Side-chain replacements in a minibinder against Serratia Fimbria A protein

The surface of Serratia Fimbria A protein covered by the binder consisted mainly of the C-terminal strand and a neighbouring loop that ran into a short helix. All structures and all effects on binding were computed from predicted interfaces, and none was measured.

Target sequence: MRLRAFALLSCAPWWFAALPATADTELIGSPLQFHGTVVSRPCNIEPQSADQLVEIGTVIVKTLYRYGHTTPVPFNIKLTDCKTAVFKSVNVTFSGIEDPELPGKLAINNGTNGAAIALFDHQGADIDLNRATSAVALQNGPNVLNFTAYVQGHPSAIQNKTITEGEFRSVANFVLAYQ

Starting minibinder, 94 residues: GRVRVRIDVAGKTYILEKPSSLSSLREGEKEVYSVYDGEEEIIHIEVEREKGLFVVDALDKDSGTLVVFAKSSSERAEEMIEQVVRSLLEKRAQ

Co-folded model of the target and the binder:
């Protein structure tokens, strides 16, 4: 059967034969077969956002006993020179040492202080470590991804009044996923 | 030097082809990691040294998702690349 395929994808197979004549040439080198993959990052990351340290500051233990958590502290990831021709959205996955008592929360001093760090997206939704946030639409040019964090007391440590005072610091790593 | 490493994820074996180290990567230079399922590259990763950072672009060729991160040291970049590779392969198994 001979059919001249064109424009209509459900039509004759010979449409495919006509199309490949305008496509590409596979580059072949002995002993290598070359299949090029070209990827272009849609945004640049501001250098100060790389390896971001989230500092909560001094935590008043009485606040944890009374309210369960501290006042939220904002932080962000700044993206510059974004181009939305190929990728339209971004989400973030945070990673770090997970707290032993509070699933998905970031450990402080390997979980020995009786508290952990909770992360939240721009809508106030919980962010679990190792789970991607909801996607945010990208705009051409600068984009800022906004988050908040606070210190959350372990339920057991609040009940037993065993939260340790001190300077609270932790590091959260992040990756961006563009779609 | 490049090395090939066998990676087992969710009961399936993949091949990771990578440089032996990122520590010699100079400003503006690139390195490539490739994850193979048999003979097919399914994840393509480019690492570029930019403004003192190791910037990593990992493309999952099946989903079209591009994962991007930056690290200030070669060791931290190598560690995160492995975590991202395993995460992407776990998602493919679902």
């Amino acid at each position: 059967m001979r059919l001249r395929a064109f424009a209509l994808l459900s039509c004759a197979p010979w449409w495919f034969a006509a199309l490949p004549a305008t496509a590409d040439t596979e580059l072949i080198g002995s002993p290598l077969q070359f299949h090029g993959t070209v990827v272009s990052r849609p945004c640049n990351i501001e250098p100060q956002s790389a390896d971001q340290l989230v500092e909560i500051g001094t935590v008043i233990v009485k606040t944890l006993y009374r309210y369960g958590h501290t006042t939220p502290v904002p932080f962000n990831i700044k993206l510059t020179d974004c181009k939305t021709a190929v990728f339209k959205s971004v989400n973030v996955t945070f990673s770090g040492i997970e707290d032993p008592e509070l699933p998905g929360k970031l450990a402080i001093n390997n979980g020995t202080n009786g508290a952990a760090i909770a992360l939240f997206d721009h809508q106030g939704a919980d962010i679990d470590l190792n789970r991607a946030t909801s996607a945010v639409a990208l705009q051409n040019g600068p984009n800022v991804l906004n988050f908040t964090a606070y210190v959350q007391g372990h339920p057991s440590a609040i009940q037993n009044k065993t939260i340790t005072e001190g300077e609270f610091r932790s590091v959260a790593n992040f990756v961006l996923a563009y779609q | 030097g490049r090395v090939r490493v066998r990676i087992d994820v969710a009961g399936k074996t993949y091949i990771l082809e990578k440089p032996s180290s990122l520590s010699s990567l100079r400003e503006g230079e690139k390195e490539v990691y490739s994850v193979y399922d048999g003979e097919e590259e399914i994840i393509h990763i480019e690492v570029e040294r930019e403004k003192g950072l190791f910037v990593v672009d990992a493309l999952d060729k099946d989903s079209g998702t591009l994962v991007v991160f930056a690290k200030s040291s070669s060791e931290r970049a190598e560690e995160m690349i492995e975590q991202v590779v395993r995460s992407l392969l776990e998602k493919r198994a679902q």

The binder's sixth strand paired with the target's strand, through backbone hydrogen bonds from Leu66 and Val68 to target Tyr178 and Leu176. Its fourth and fifth strands faced the loop, where Glu50 and Asp57 formed salt bridges with target Arg41. Each trial altered the current lead, initially this design. Residues below belong to the binder unless assigned to the target.

In trial 1, Glu41Gly + Leu53Met left predicted affinity about unchanged. Glu41, on the fourth strand, had only grazed target Thr37, and glycine made no lasting contact. On the fifth strand, methionine sat more loosely than leucine against target Pro47 and Ala50, while Leu59 gained packing against target Thr37. Neither replacement was kept.

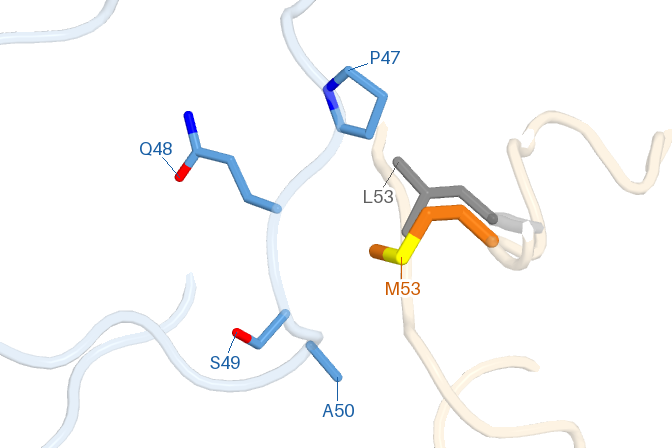
Leu53Met near target Pro47 and Ala50, with the old side chain in gray, the new one in orange and target residues in blue. Dashes in these pictures mark polar contacts in a single prediction; the text counts only contacts that most of the models share.

In trial 2, Asp57Trp + Ser72Arg gave a better predicted binder, which became the current lead. Tryptophan still lay against target Arg41, whose salt bridges passed from Asp57 and Glu50 to Glu46 and Glu48, with the like-charged Lys30 now nearby. In the loop after the sixth strand, Arg72 gave up serine's hydrogen bonds to target Asp51 and only brushed the short helix. The rearranged charge pairs may have helped, but neither replacement was tested alone.

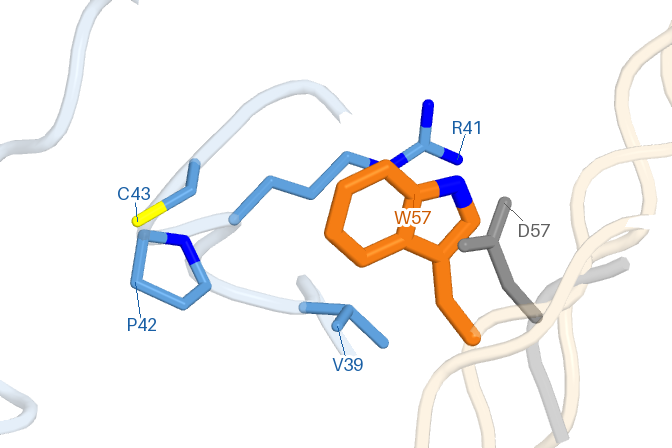
Asp57Trp beside target Val39, Arg41, Pro42 and Cys43.

Trial 3, Glu46Trp + Met80Lys, was expected to reduce affinity greatly. Trp46 kept the contact with target Val39 but lost the salt bridge to target Arg41, although Glu50 regained one. Met80, on the binder's helix, had rested against target Asn173 and Val175, whereas lysine hardly reached that strand. Removing an acid and putting a charge beside a nonpolar patch could both have contributed.

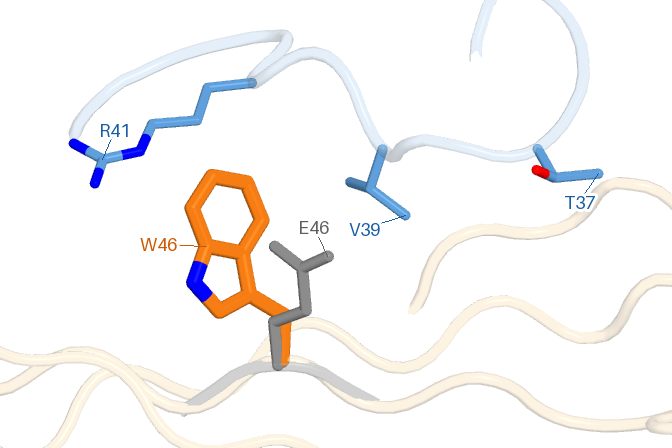
Glu46Trp with target Thr37, Val39 and Arg41.

Lys61His + Lys71Ala, in trial 4, produced a far poorer predicted binder. At loop position 61, packing took the place of a hydrogen bond to target Thr37. On the sixth strand, alanine could make neither Lys71's salt bridge to target Asp51 nor its hydrogen bond to target Asn173. Losing polar contacts at both ends of the site together was a plausible cause.

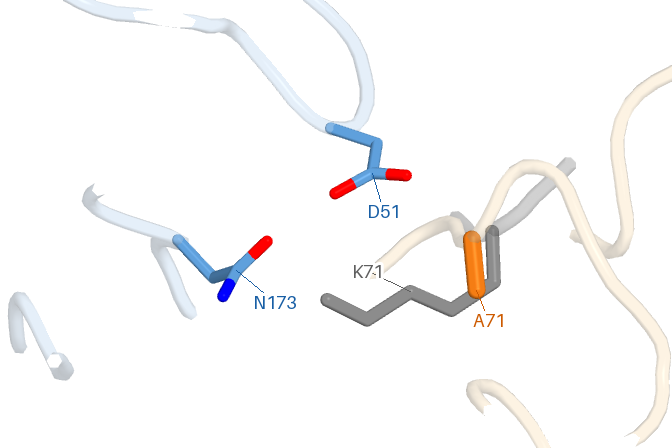
Lys71Ala near target Asp51 and Asn173.

In trial 5, Glu48Tyr alone was expected to reduce affinity sharply. Tyrosine lay against target Arg41 but offered no negative charge, the Glu46 salt bridge also disappeared, and the binder shifted on the target. An aromatic ring apparently could not stand in for the carboxylate here.

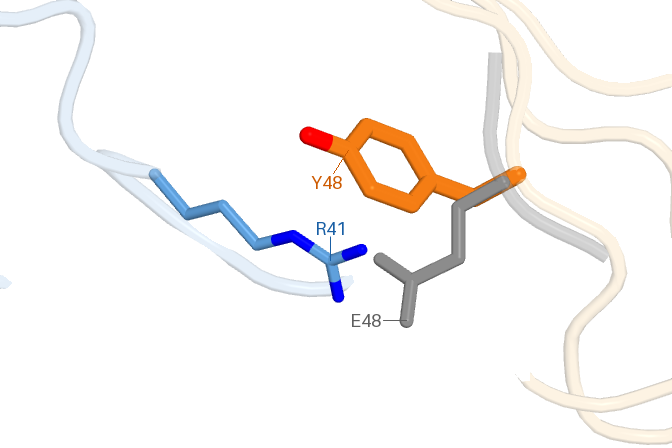
Glu48Tyr beside target Arg41.

Trial 6 introduced Lys71Arg, with little effect on predicted affinity. Arginine exchanged lysine's bonds for packing against target Asn173 and a hydrogen bond to the backbone of target Phe174, and His44 gained contact with target Val39. The salt bridge to target Asp51 therefore seemed replaceable. The current lead retained lysine.

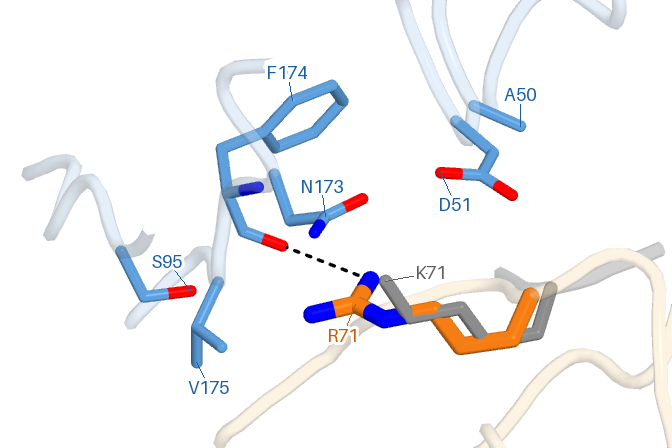
Lys71Arg among target Asp51, Asn173, Phe174 and Val175.

Glu48Leu + Thr65Trp yielded a much poorer predicted binder in trial 7. Leucine lost the salt bridge to target Arg41 and found no stable partner. Thr65, on the sixth strand, had packed against and hydrogen-bonded to target Gln179, while the bulky tryptophan merely skimmed target Tyr178. The binder shifted, as in trial 5, although the cost could not be divided between the two replacements.

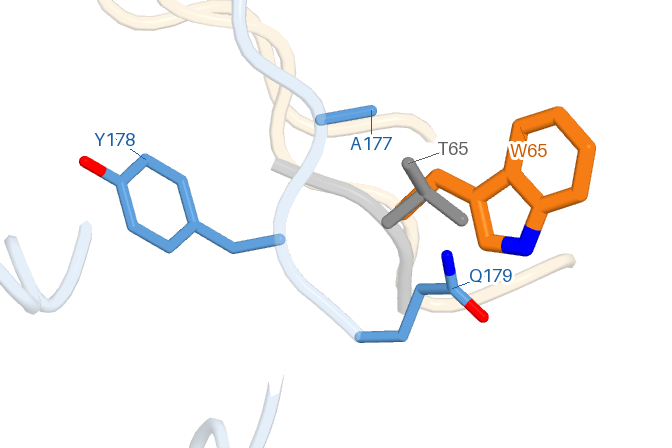
Thr65Trp near target Ala177, Tyr178 and Gln179.

In trial 8, Trp57Asp + Lys71Gln was predicted to bind about as well as the current lead and was not adopted. Target Arg41 returned to Asp57 and Glu50, releasing Glu46 and Glu48. Gln71 preserved the hydrogen bond to target Asn173 without the salt bridge to target Asp51. Either arrangement of acids appeared able to satisfy the target's arginine.

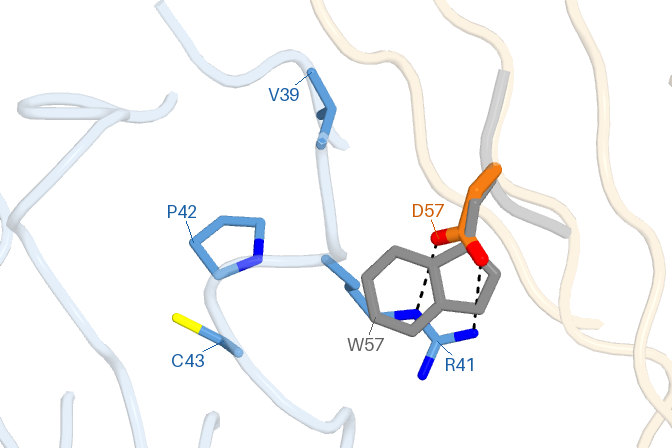
Trp57Asp with target Val39, Arg41, Pro42 and Cys43.

Val68Gln, in trial 9, was expected to enhance affinity and was carried forward. Glutamine retained valine's backbone pairing with target Leu176 and its packing against target Tyr178. It added hydrogen bonds to target Tyr178 and the backbone of target Cys43, along with packing against target Ile45 and Leu176. Nearby, Trp57 gained contact with target Pro42 and Tyr178, while Leu66 lost its packing on the latter. The benefit probably came from a side chain long and polar enough to link the target's loop and strand.

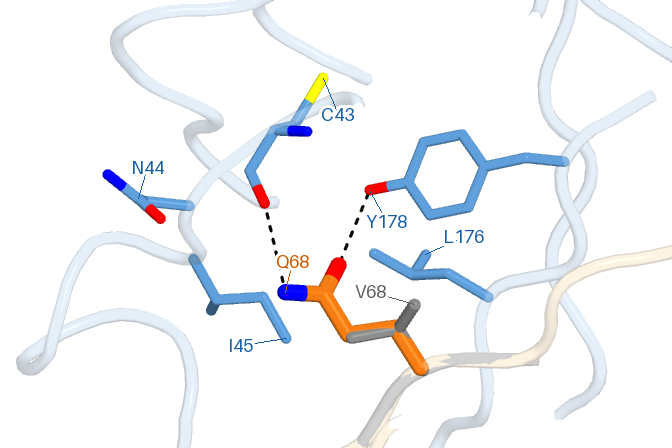
Val68Gln among target Cys43, Ile45, Leu176 and Tyr178.

In trial 10, Gln68Phe made a far poorer predicted binder. The ring contacted target Ile45, Ala50 and Leu176, and the backbone pairing survived, but the side-chain hydrogen bonds were gone. The binder shifted, drawing Val67 off target Val175 and Met80 off target Asn173. Hydrophobic bulk seemed an inadequate substitute for the amide.

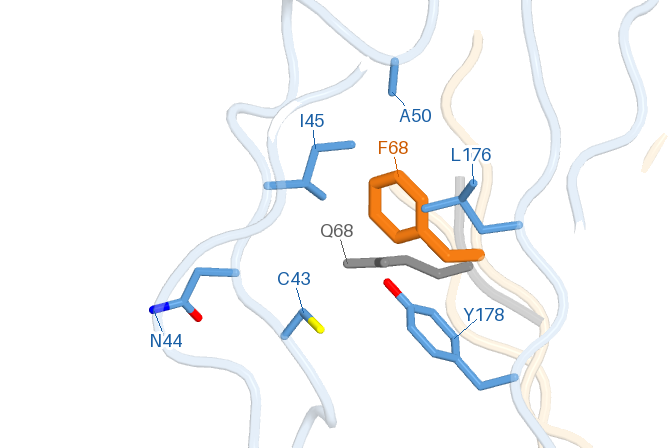
Gln68Phe with target Cys43, Ile45, Ala50, Leu176 and Tyr178.

Trial 11 combined Lys30Arg + Gln68Leu and was expected to reduce affinity severely. The binder could not be placed on the target with confidence, so there were no new contacts to interpret. Leucine lacks glutamine's hydrogen-bonding groups, which fitted trial 10, but a larger cation on the third strand near target Arg41 might also have mattered.

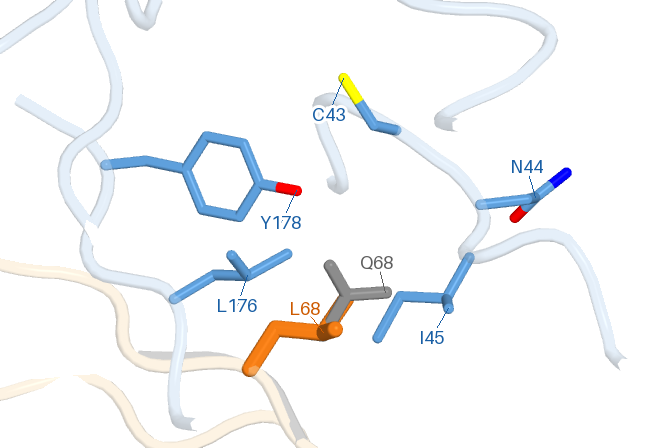
Gln68Leu, with the variant superimposed on the earlier design's pose, near target Cys43, Ile45, Leu176 and Tyr178.

With Lys71Ala + Met80Ile, trial 12 roughly matched the current lead in predicted affinity and did not displace it. Alanine lost the hydrogen bond to target Asn173. Isoleucine stayed against that residue but left target Val175, which Val84 now covered. Tolerance of Lys71Ala here suggested a role for Lys61His in trial 4, although both the background and the accompanying replacement differed.

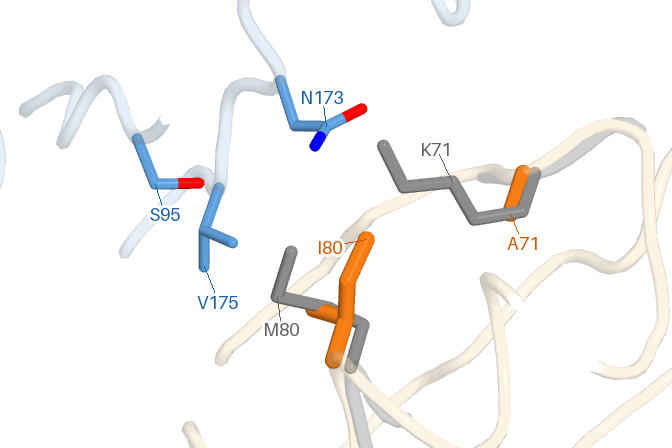
Lys71Ala + Met80Ile near target Ser95, Asn173 and Val175.

In trial 13, Glu46Lys + Glu48Lys gave a poorer predicted binder. Both salt bridges to target Arg41 vanished, and neither lysine settled on the target, as would be expected near a like charge. Glu50 took up a salt bridge instead, which may have softened the loss, though a similar exchange had not rescued trial 3.

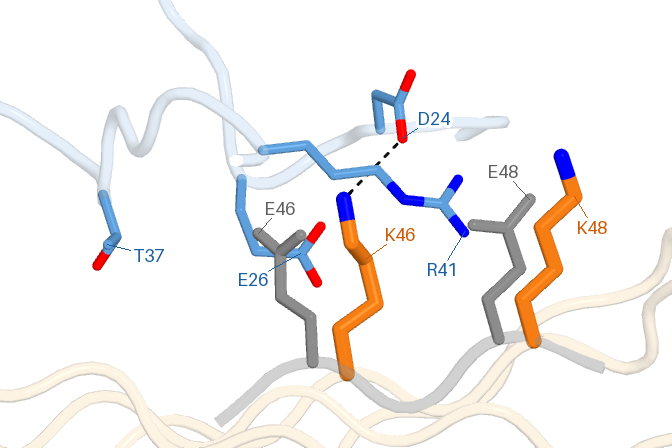
Glu46Lys + Glu48Lys with target Asp24, Glu26, Thr37 and Arg41.

Glu48Asp, in trial 14, was expected to reduce affinity by a large margin. Aspartate made no stable target contact, Glu46 also lost its salt bridge to target Arg41, and the binder shifted, taking Leu53 off target Pro47. Since aspartate keeps the charge but is one methylene shorter, reach appeared to matter at this position. The contacts did not fully explain why this cost more than reversing the charge.

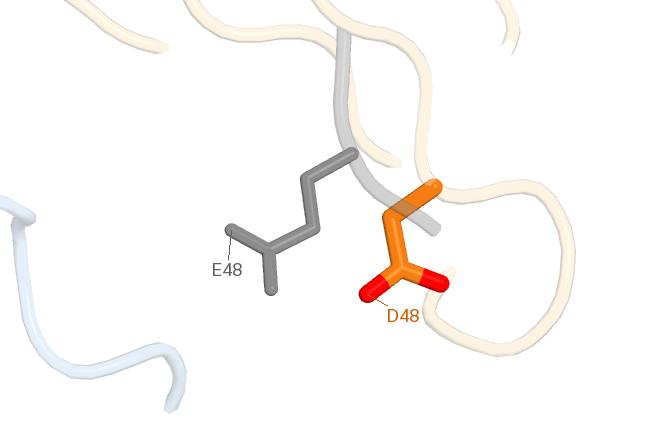
Glu48Asp, with the old binder superimposed on the new pose and no target residue close enough to be drawn.

In trial 15, Phe69Leu + Met80Phe resulted in a much poorer predicted binder. Both original side chains had covered target Val175. The variant docked differently, with Leu69 against target Pro155, its backbone hydrogen-bonded to target Lys105 and Gln152, and Phe80 against target Pro103. Shrinking one side chain while enlarging the other may have spoiled the fit at the original site.

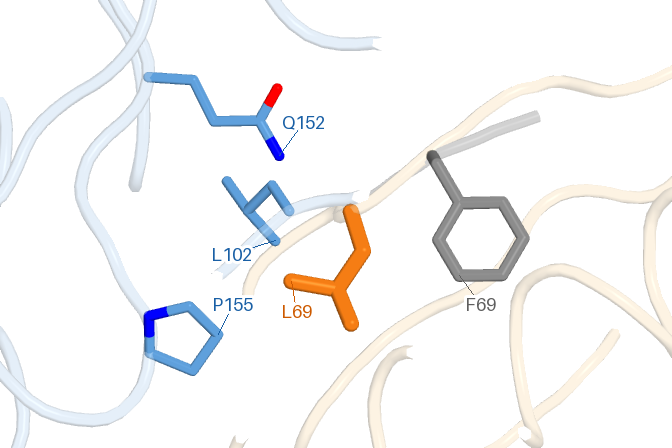
Phe69Leu, with the old binder superimposed on the new pose, near target Leu102, Gln152 and Pro155.

Trial 16, Trp57Asp + Phe69Trp, was expected to enhance affinity, and the pair entered the current lead. Asp57 gave up tryptophan's packing against target Pro42, Cys43 and Tyr178 but joined Glu48 and Glu50 in salt bridges to target Arg41. Glu46 turned to target Val39, and Lys30 no longer lay close to the arginine. Trp69 kept the contact with target Val175 using a larger ring. Better charge pairing, the broader aromatic surface or both could have accounted for the gain.

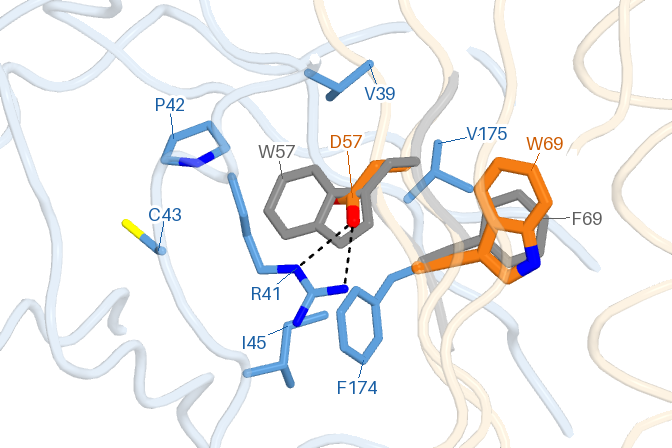
Trp57Asp + Phe69Trp with target Arg41, Pro42, Cys43 and Val175.

In trial 17, Asp57Lys + Arg72Val gave a far poorer predicted binder. Lys57 rested on target Val39 and put a positive charge beside target Arg41, which also lost its contact with Val55. Arg72 had by then formed a salt bridge to target Asp51 and a hydrogen bond to the backbone of target Pro47. Valine offered only packing and a backbone hydrogen bond to target Asp51. Charge repulsion and the lost salt bridges were likely causes, but their shares were unresolved.

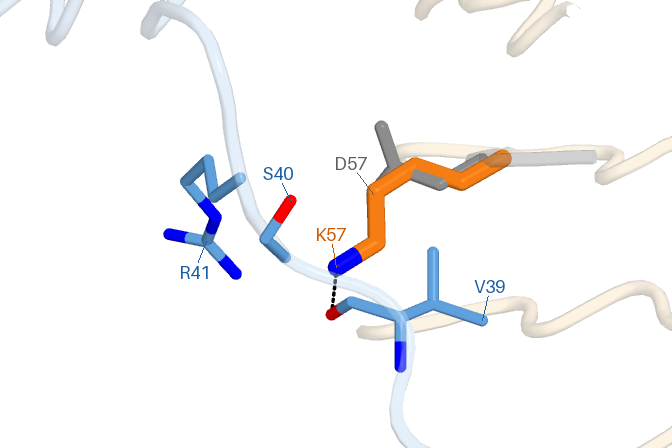
Asp57Lys beside target Val39, Ser40 and Arg41.

The best design overall came from trial 16 and was a far better predicted binder than the starting one. It carried Val68Gln + Phe69Trp + Ser72Arg, position 57 having returned to aspartate, and its interface was modelled with confidence.

Final sequence: GRVRVRIDVAGKTYILEKPSSLSSLREGEKEVYSVYDGEEEIIHIEVEREKGLFVVDALDKDSGTLVQWAKRSSERAEEMIEQVVRSLLEKRAQ

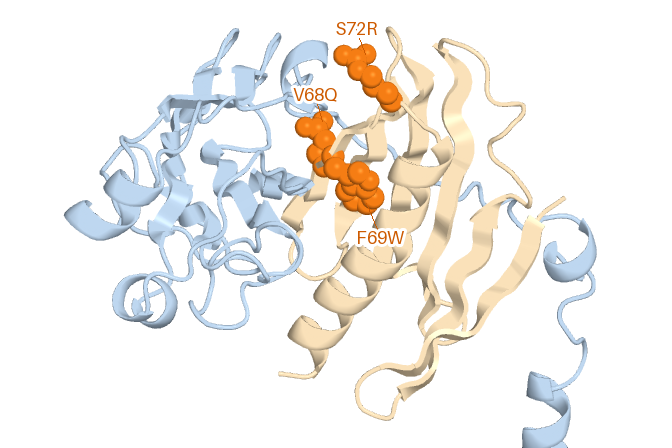
The whole final complex, with the target in pale blue, the binder in pale orange and the side chains that differ from the start as orange spheres.

Taken together, the predictions favored a binder strand that paired with target Leu176 and Tyr178 through positions 68 and 66, with glutamine at 68 reaching to the backbone of target Cys43. This was the only gain traced to a single replacement, and designs with valine, phenylalanine or leucine there fared worse. Around target Arg41 they favored acids, especially a full-length glutamate at 48, supported by Glu50 and Asp57. Tryptophan also served at 57 when Glu46 and Glu48 supplied the charge.

The preferred designs placed a large aromatic side chain at 69 over target Val175 and arginine at 72 near target Asp51, although neither was tested alone. They retained hydrogen bonds from Lys61 and Thr65 to target Thr37 and Gln179. Position 71 accepted several side chains, and position 80 tolerated isoleucine. The predictions argued against shortening or neutralizing Glu48, bringing positive charge toward target Arg41, or making position 68 hydrophobic. On the weaker evidence of paired replacements, they also disfavored histidine at 61, tryptophan at 65, leucine at 69, and lysine or phenylalanine at 80.